# Variants of a minibinder against a Myb-like domain-containing protein

Target, a Myb-like domain-containing protein: MEPDKNVLKQYISIKREIEAEEARINKLQNEIDWMKPTEREVTDVVTKGKRGKKPLGICIIHGNGDYQDINKKRAELRERKAKKELHVVTLEKKVIDVETYIYSLEESDLRNILMYSCVDGLNWKEVAEAMGEGYTEEACKKKFSRFMKQITTK

Starting minibinder, 69 residues: GLSEPMLIRVVKNVLYAYLSDFEDPTREDIIEGLKFMKREVSRDRKYQGFEEFVEEIERNIDEAIRYLQ

Computed backbone of the complex, before any changes:
């Protein structure tokens, strides 16, 4: 079967989805951490609510509303973690097809840049280091971007 | 078809990620996780060449749900 440029585009799209989900997971985890009332704060509100201390400050007795909001976010968090893992499995199913496509390309430097960035997951600093002397981040990025434009315009 | 190692990986990694917030998940929690996995796997039909992969995983998820019910 002929190598198909769409395999590479789909692979890159899936990687971007994984990165986006990781960012959303991290942000959501931070939101949950900030929403948790301390055990002492919840306890203080409950114990202070009966006498004397109510008039001295903003001592509000909270029901389970804050816990319901946290639980809703926790449900979203576990769903996003599972979604990310499914994308990881999907990406791994595609790896051989992507490698086959990359190895069909004639230019050695392009093959290596694509393998380092797309398959090995290296950032552009790491790609430049792996390519060796004479390769800068900018040069690697330019070669990658030019190639991607070429396969996208068809 | 889907190889047994790939199927085990989908079930283990994806379901465990879904259940990670539970200390002692019930049978109903596991069924809900499987239903979520099925919905998400169904969306992968948009990827070229994934139709057989999706169908096989959906079938195995359905069997697991029937077994647990």
């Amino acid at each position: 079967m002929e190598p198909d440029k769409n395999v590479l585009k789909q692979y890159i799209s899936i990687k971007r989805e994984i990165e986006a989900e990781e960012a959303r997971i991290n942000k959501l985890q931070n939101e949950i951490d900030w929403m948790k009332p301390t055990e002492r704060e919840v306890t203080d509100v409950v114990t202070k609510g009966k006498r004397g201390k109510k008039p001295l400050g903003i001592c509000i007795i909270h029901g389970n509303g804050d816990y319901q909001d946290i639980n809703k976010k926790r449900a979203e968090l576990r769903e996003r973690k599972a979604k990310k893992e499914l994308h990881v499995v999907t990406l791994e199913k595609k790896v051989i097809d992507v490698e086959t496509y990359i190895y069909s390309l004639e230019e050695s430097d392009l093959r290596n840049i694509l393998m380092y960035s797309c398959v090995d997951g290296l950032n552009w600093k790491e790609v430049a280091e792996a390519m060796g002397e004479g390769y800068t981040e900018e040069a690697c990025k330019k070669k990658f971007s030019r190639f991607m434009k070429q396969i996208t315009t068809k | 078809g889907l190889s047994e190692p790939m199927l085990i990986r989908v079930v283990k990694n994806v379901l465990y990620a879904y259940l990670s917030d539970f200390e002692d998940p019930t049978r109903e929690d596991i069924i809900e996780g499987l239903k979520f996995m099925k919905r998400e796997v169904s969306r992968d039909r948009k990827y070229q060449g994934f139709e057989e992969f999706v169908e096989e995983i959906e079938r195995n998820i359905d069997e697991a749900i029937r077994y647990l019910q």

The site lay mainly along one target helix, where a nonpolar strip of A82, L86 and V89 was flanked by basic residues, including R74, R78, K81, K93 and K94. The binder covered it with three helices and their connecting loops. All structures and binding effects described here were computed, not measured.

Each step was compared with the parent sequence, the best design up to that point. Below, residues belong to the binder unless assigned to the target.

## Helix 1 and the surrounding aromatics

Step 1 was V14Y+E40P. V14 had rested against target A82, E85 and L86, and E40, in helix 2, against target K83. In predicted binding, the pair was a setback from the parent sequence. No reliable docking emerged. Tyrosine may have crowded a space suited to valine, or proline may have disrupted helix 2.

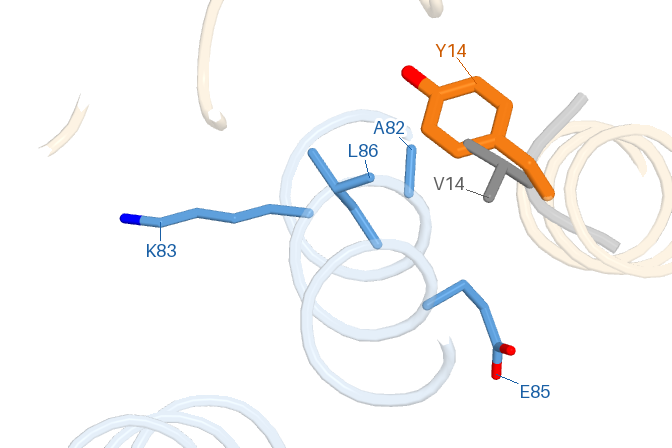
V14Y beside target A82, K83, E85 and L86, with the old side chain gray, the new one orange and target residues blue. Dashes in these pictures mark polar contacts in a single prediction; the text follows the consensus of the predictions, so the two can differ.

Step 2, V10E+Y18G, changed two helix 1 residues: V10 had touched target V89, and Y18 target R78, E79 and A82. Once these swaps were made, the modelled interaction was undermined, and the binder's placement became uncertain. A charge facing valine and the loss of a broad ring were both plausible causes.

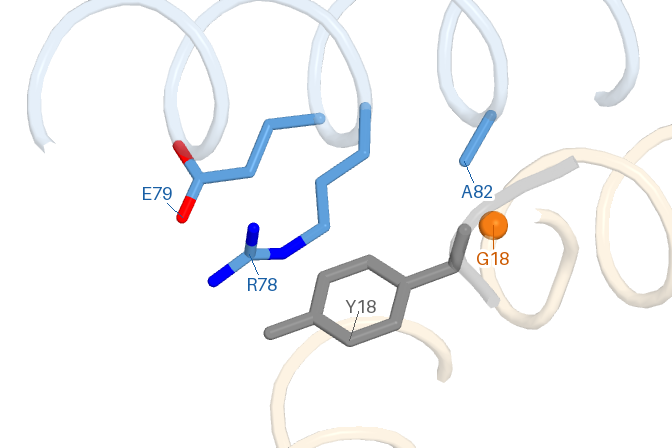
Y18G, overlaid on the parent pose, with target R78, E79 and A82.

In step 3, F22P+F53A replaced a loop ring lying on target R78 and a helix 3 ring lying on target K93. Binding was expected to be weaker than the parent's. New contacts could not be assigned, but neither replacement seemed large enough to cover the hydrocarbon stem of a basic side chain.

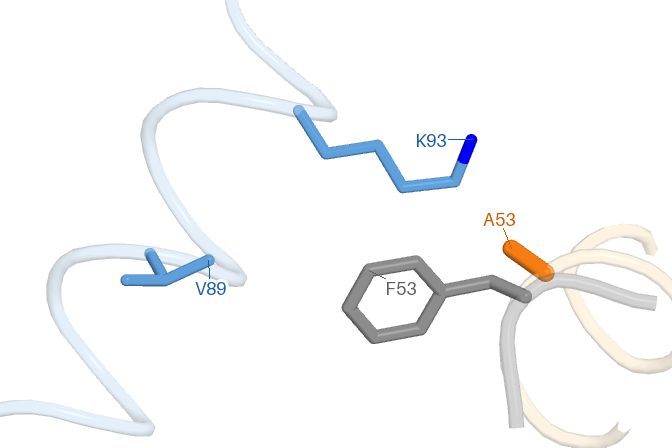
F53A, overlaid on the parent pose, with target V89 and K93.

Step 4, V14E+F36E, altered the valine facing target A82, E85 and L86 and the helix 2 ring facing target E79 and A82. The variant was predicted to bind less strongly, with no well-defined complex. Both carboxylates would probably have been partly buried near target glutamates.

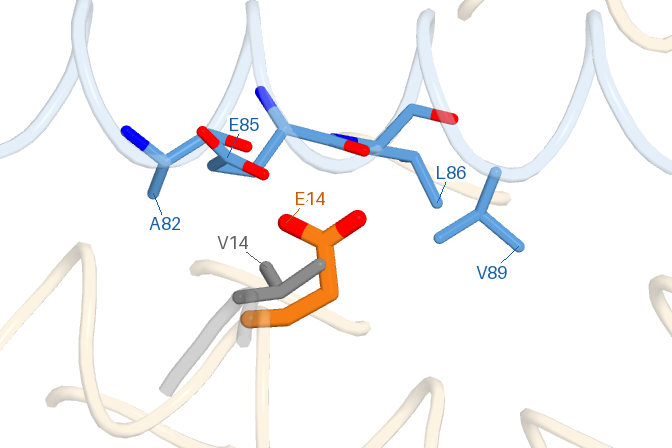
V14E, superimposed on the parent pose, with target A82, E85, L86 and V89.

Step 5, V14N+F50L, changed the same valine together with F50, which had reached from helix 3 to target T90, K93 and K94. The prediction was that this weakened binding, and the geometry was unresolved. Leucine may have covered too little surface, while the results with tyrosine, glutamate and asparagine were consistent with position 14 needing a compact nonpolar residue.

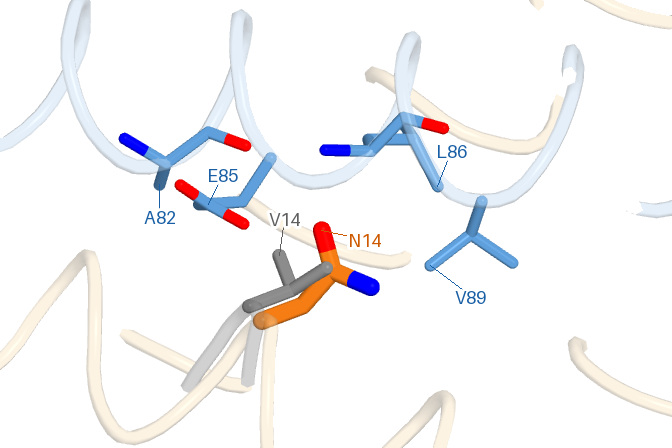
V14N near target A82, E85, L86 and V89.

## The end of helix 1 and the charged rim

Step 6 was D21L+K46H. The loop residue D21 had touched target R74 and formed a salt bridge with target R78, while K46, in helix 2, had paired with target E17. In computed binding, the variant fell behind the parent sequence. It lacked a dependable pose, possibly because both ion pairs were compromised.

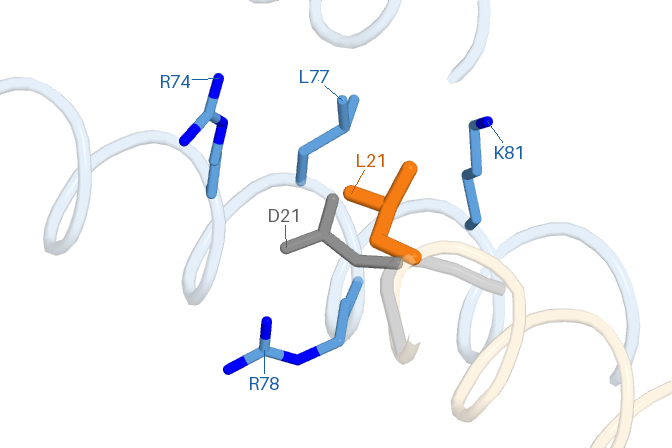
D21L near target R74, L77, R78 and K81.

Step 7 made the single swap Y18K, at the ring spanning target R78, E79 and A82. With lysine in place, the predicted interaction suffered and no clear binding mode remained. Position 18 evidently mattered in itself, probably because a flexible cation could not reproduce aromatic packing beside an arginine.

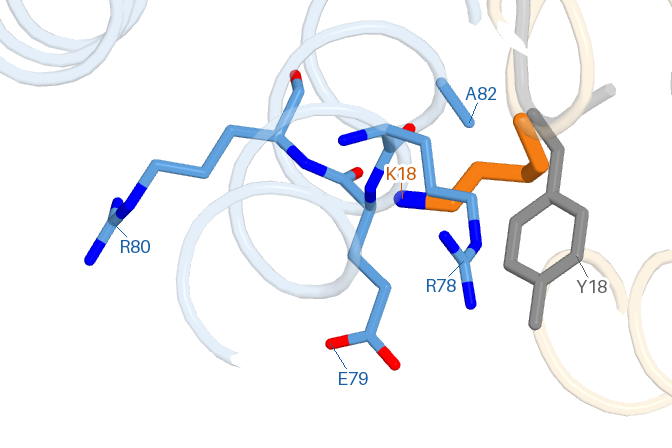
Y18K, overlaid on the parent pose, with target R78, E79, R80 and A82.

In step 8, A17V+F22D changed the helix 1 alanine against target K81 and the ring against target R78. Expected binding was below the parent's, and the contacts were indeterminate. Branched valine may have fitted poorly, or aspartate, like proline before it, may have been no substitute for the ring despite its complementary charge.

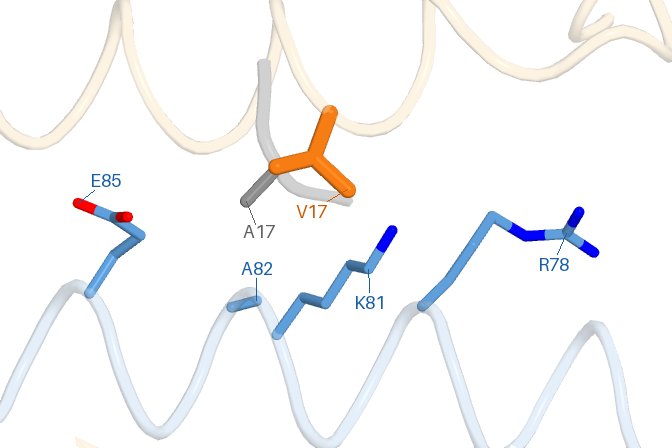
A17V near target R78, K81, A82 and E85.

Step 9, D21N+R43A, neutralized both the aspartate paired with target R78 and a helix 2 arginine close to the like charge of target K83. The variant was computed to bind less tightly and could not be placed with confidence. Losing the salt bridge perhaps outweighed any relief from repulsion.

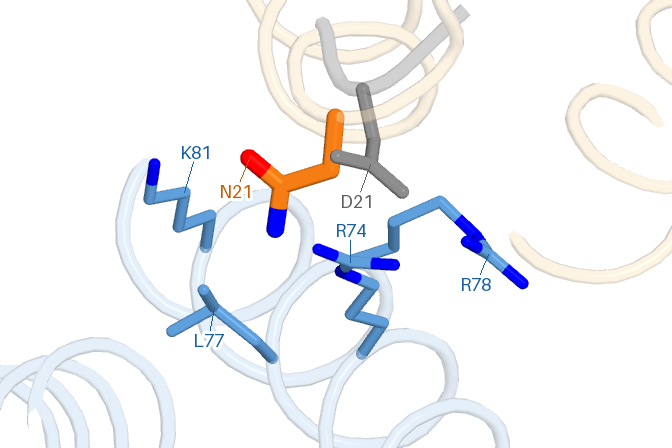
D21N beside target R74, L77, R78 and K81.

Step 10 was R9K+E40D. R9, in helix 1, had touched target V89 and paired with target E92, and E40 had met target K83. The calculation suggested that the swaps weakened binding, leaving the docking in doubt. Both charges were conserved, so altered reach or aspartate's lower helix propensity may have been responsible.

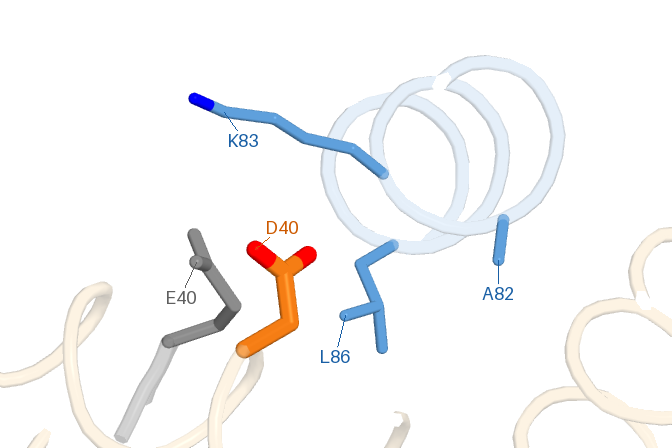
E40D near target A82, K83 and L86.

## Helix 3 and the face of helix 1

Step 11, A17E+F50H, changed the alanine at target K81 and the ring at target T90, K93 and K94. For predicted binding, this was a loss relative to the parent sequence. No trustworthy arrangement resulted. Glutamate may have been too large for position 17, or histidine too polar for position 50.

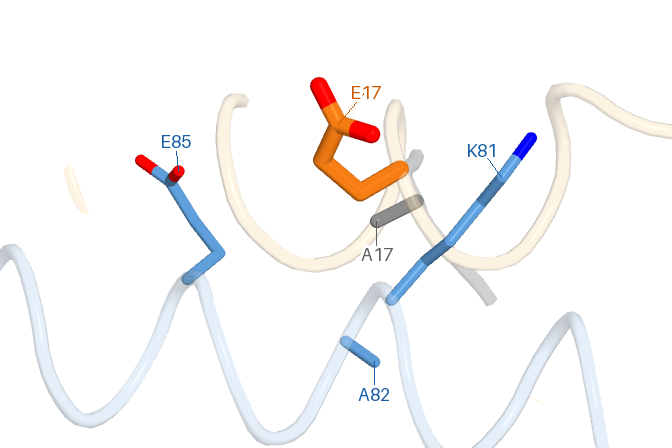
A17E beside target K81, A82 and E85.

Step 12, Y18N+F50D, exchanged the rings next to target R78 and target K93, respectively, for short polar groups. After these swaps, the modelled interaction was weaker and its geometry unsettled. As with earlier replacements at both positions, lost aromatic surface was the likely explanation.

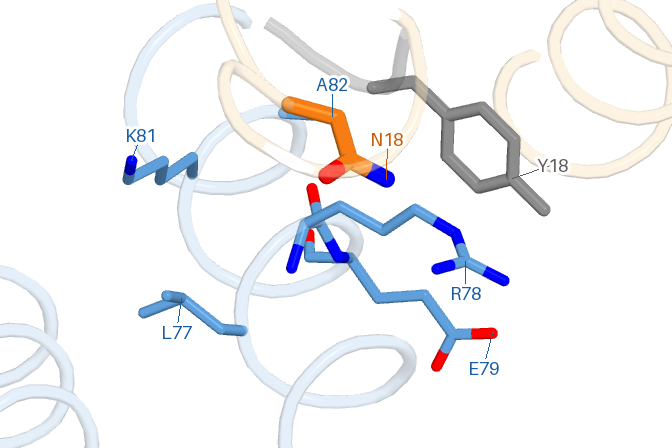
Y18N, superimposed on the parent pose, with target L77, R78, E79, K81 and A82.

Step 13, N60L, changed a helix 3 residue that had no consistent contact with the target. Binding was expected to be stronger than the parent's, and the swap was carried forward. L60 also stayed off the target. Elsewhere, S20 gained a hydrogen bond to target K81 and D21 settled against target R78, while M6 left target K93 and R9 lost its salt bridge to target E92. The effect was presumably indirect, perhaps through leucine stabilizing the helix.

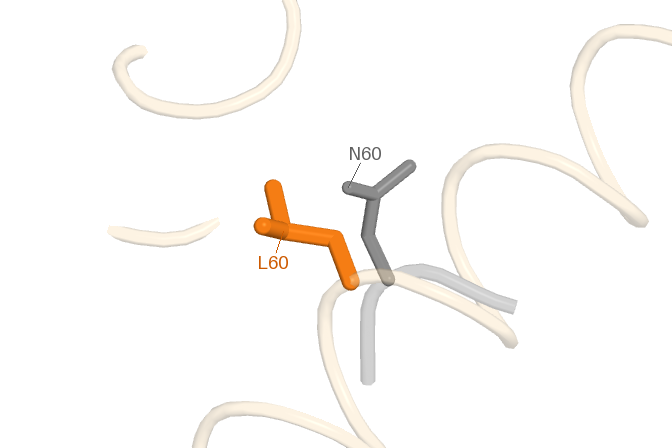
N60L, with no target residue near enough to be drawn.

Step 14 was A17Y, at an alanine that now touched target K81 and E85. The variant was predicted to bind less strongly than the new parent. Y17 kept both partners and added target A82, and further contacts appeared, including N13 with target E85. However, Y18 traded its packing on target R78 for a backbone hydrogen bond, D21 also lost packing there, and S20 lost its bond to target K81. The bulkier residue may have displaced this end of helix 1.

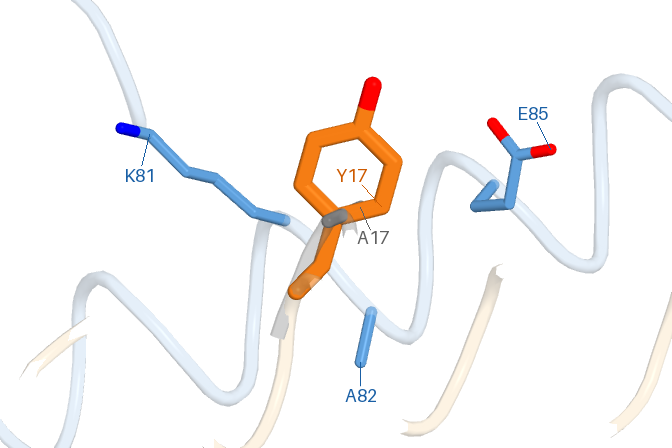
A17Y against target K81, A82 and E85.

## Helix 2 and the edges of the site

In step 15, S20F+F36G replaced the helix 1 serine bonded to target K81 and the ring over target E79 and A82. The prediction was that binding weakened greatly, and no credible complex was obtained. Glycine could have left a gap and loosened helix 2, while phenylalanine could not supply the hydrogen bond; their effects were not separable.

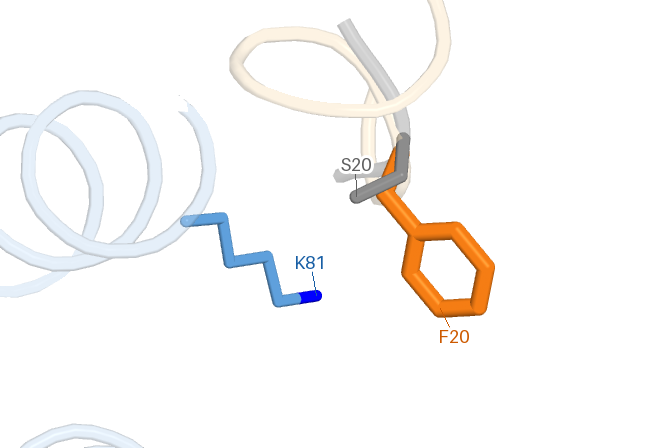
S20F, overlaid on the parent pose, with target K81.

Step 16, M6Y+I8F, changed two early helix 1 residues, neither in steady contact with the target in the parent. In computed binding, the pair was an improvement, and the variant became the parent sequence. Y6 only grazed target V89 and K93, F8 made no lasting target contact, and N13 came to rest on target E85. These modest changes did not clearly explain the gain.

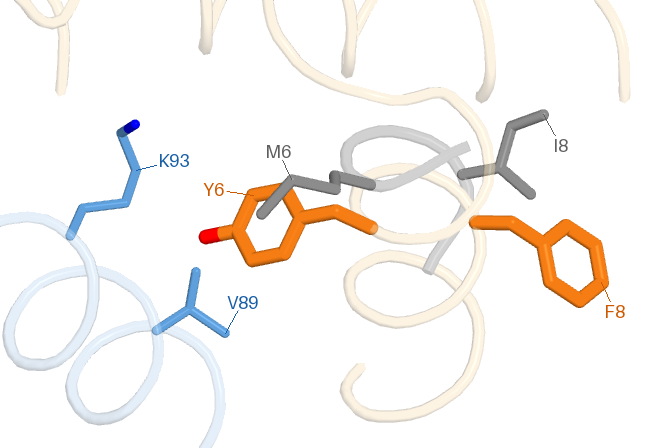
M6Y+I8F with target V89 and K93.

Step 17 was F36Y+E55D. F36 had lain on target E79 and A82, whereas E55, in helix 3, had no regular target partner. Once the swaps were made, the modelled interaction was strengthened, and both were kept. Y36 retained the packing and added a hydrogen bond to the backbone of target E79. D55 remained out of contact, and N13 left target E85. Keeping the ring, unlike glutamate or glycine, while adding a hydroxyl plausibly helped, although F36Y was not examined alone.

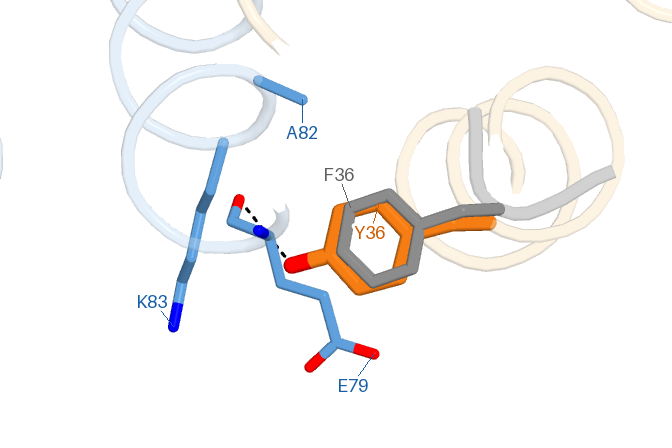
F36Y beside target E79, A82 and K83.

## The whole interface

The best design carried M6Y+I8F+F36Y+E55D+N60L and was predicted to bind far better than the starting minibinder.

Its sequence was: GLSEPYLFRVVKNVLYAYLSDFEDPTREDIIEGLKYMKREVSRDRKYQGFEEFVDEIERLIDEAIRYLQ

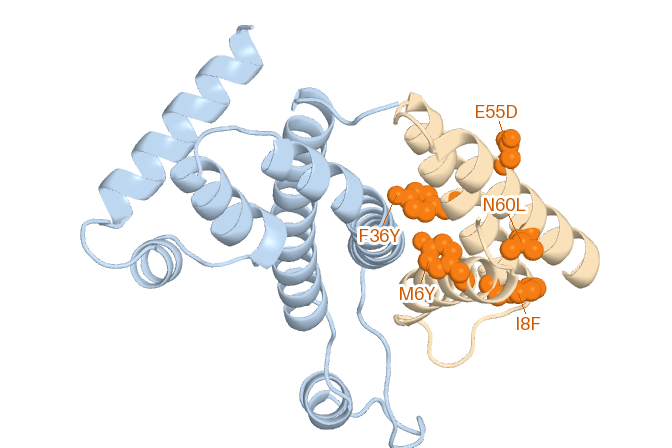
The final complex, with the target pale blue, the binder pale orange and side chains differing from the start as orange spheres.

The predictions favored compact nonpolar residues along the target's central strip: V10 on target V89, V14 between target A82 and L86, and V41 on target L86, with a small alanine at position 17. Around these they favored aromatic rings lying on long charged side chains, with Y18 and F22 at target R78, Y36 at target E79, and Y47, F50 and F53 across target T90, K93 and K94.

The preferred polar contacts were an acidic D21 pairing with target R74 and R78, and hydrogen bonds from S20, Y36 and D44 to target K81, the E79 backbone and T90, respectively. Away from the interface, leucine was favored over asparagine at position 60.

The predictions disfavored bulk at positions 14 and 17, polar groups on the nonpolar strip, loss of the charge at position 21, removal of interface rings, and proline or glycine within helices. Most of these lessons rested on paired swaps; among the unfavorable changes, only Y18K and A17Y were isolated.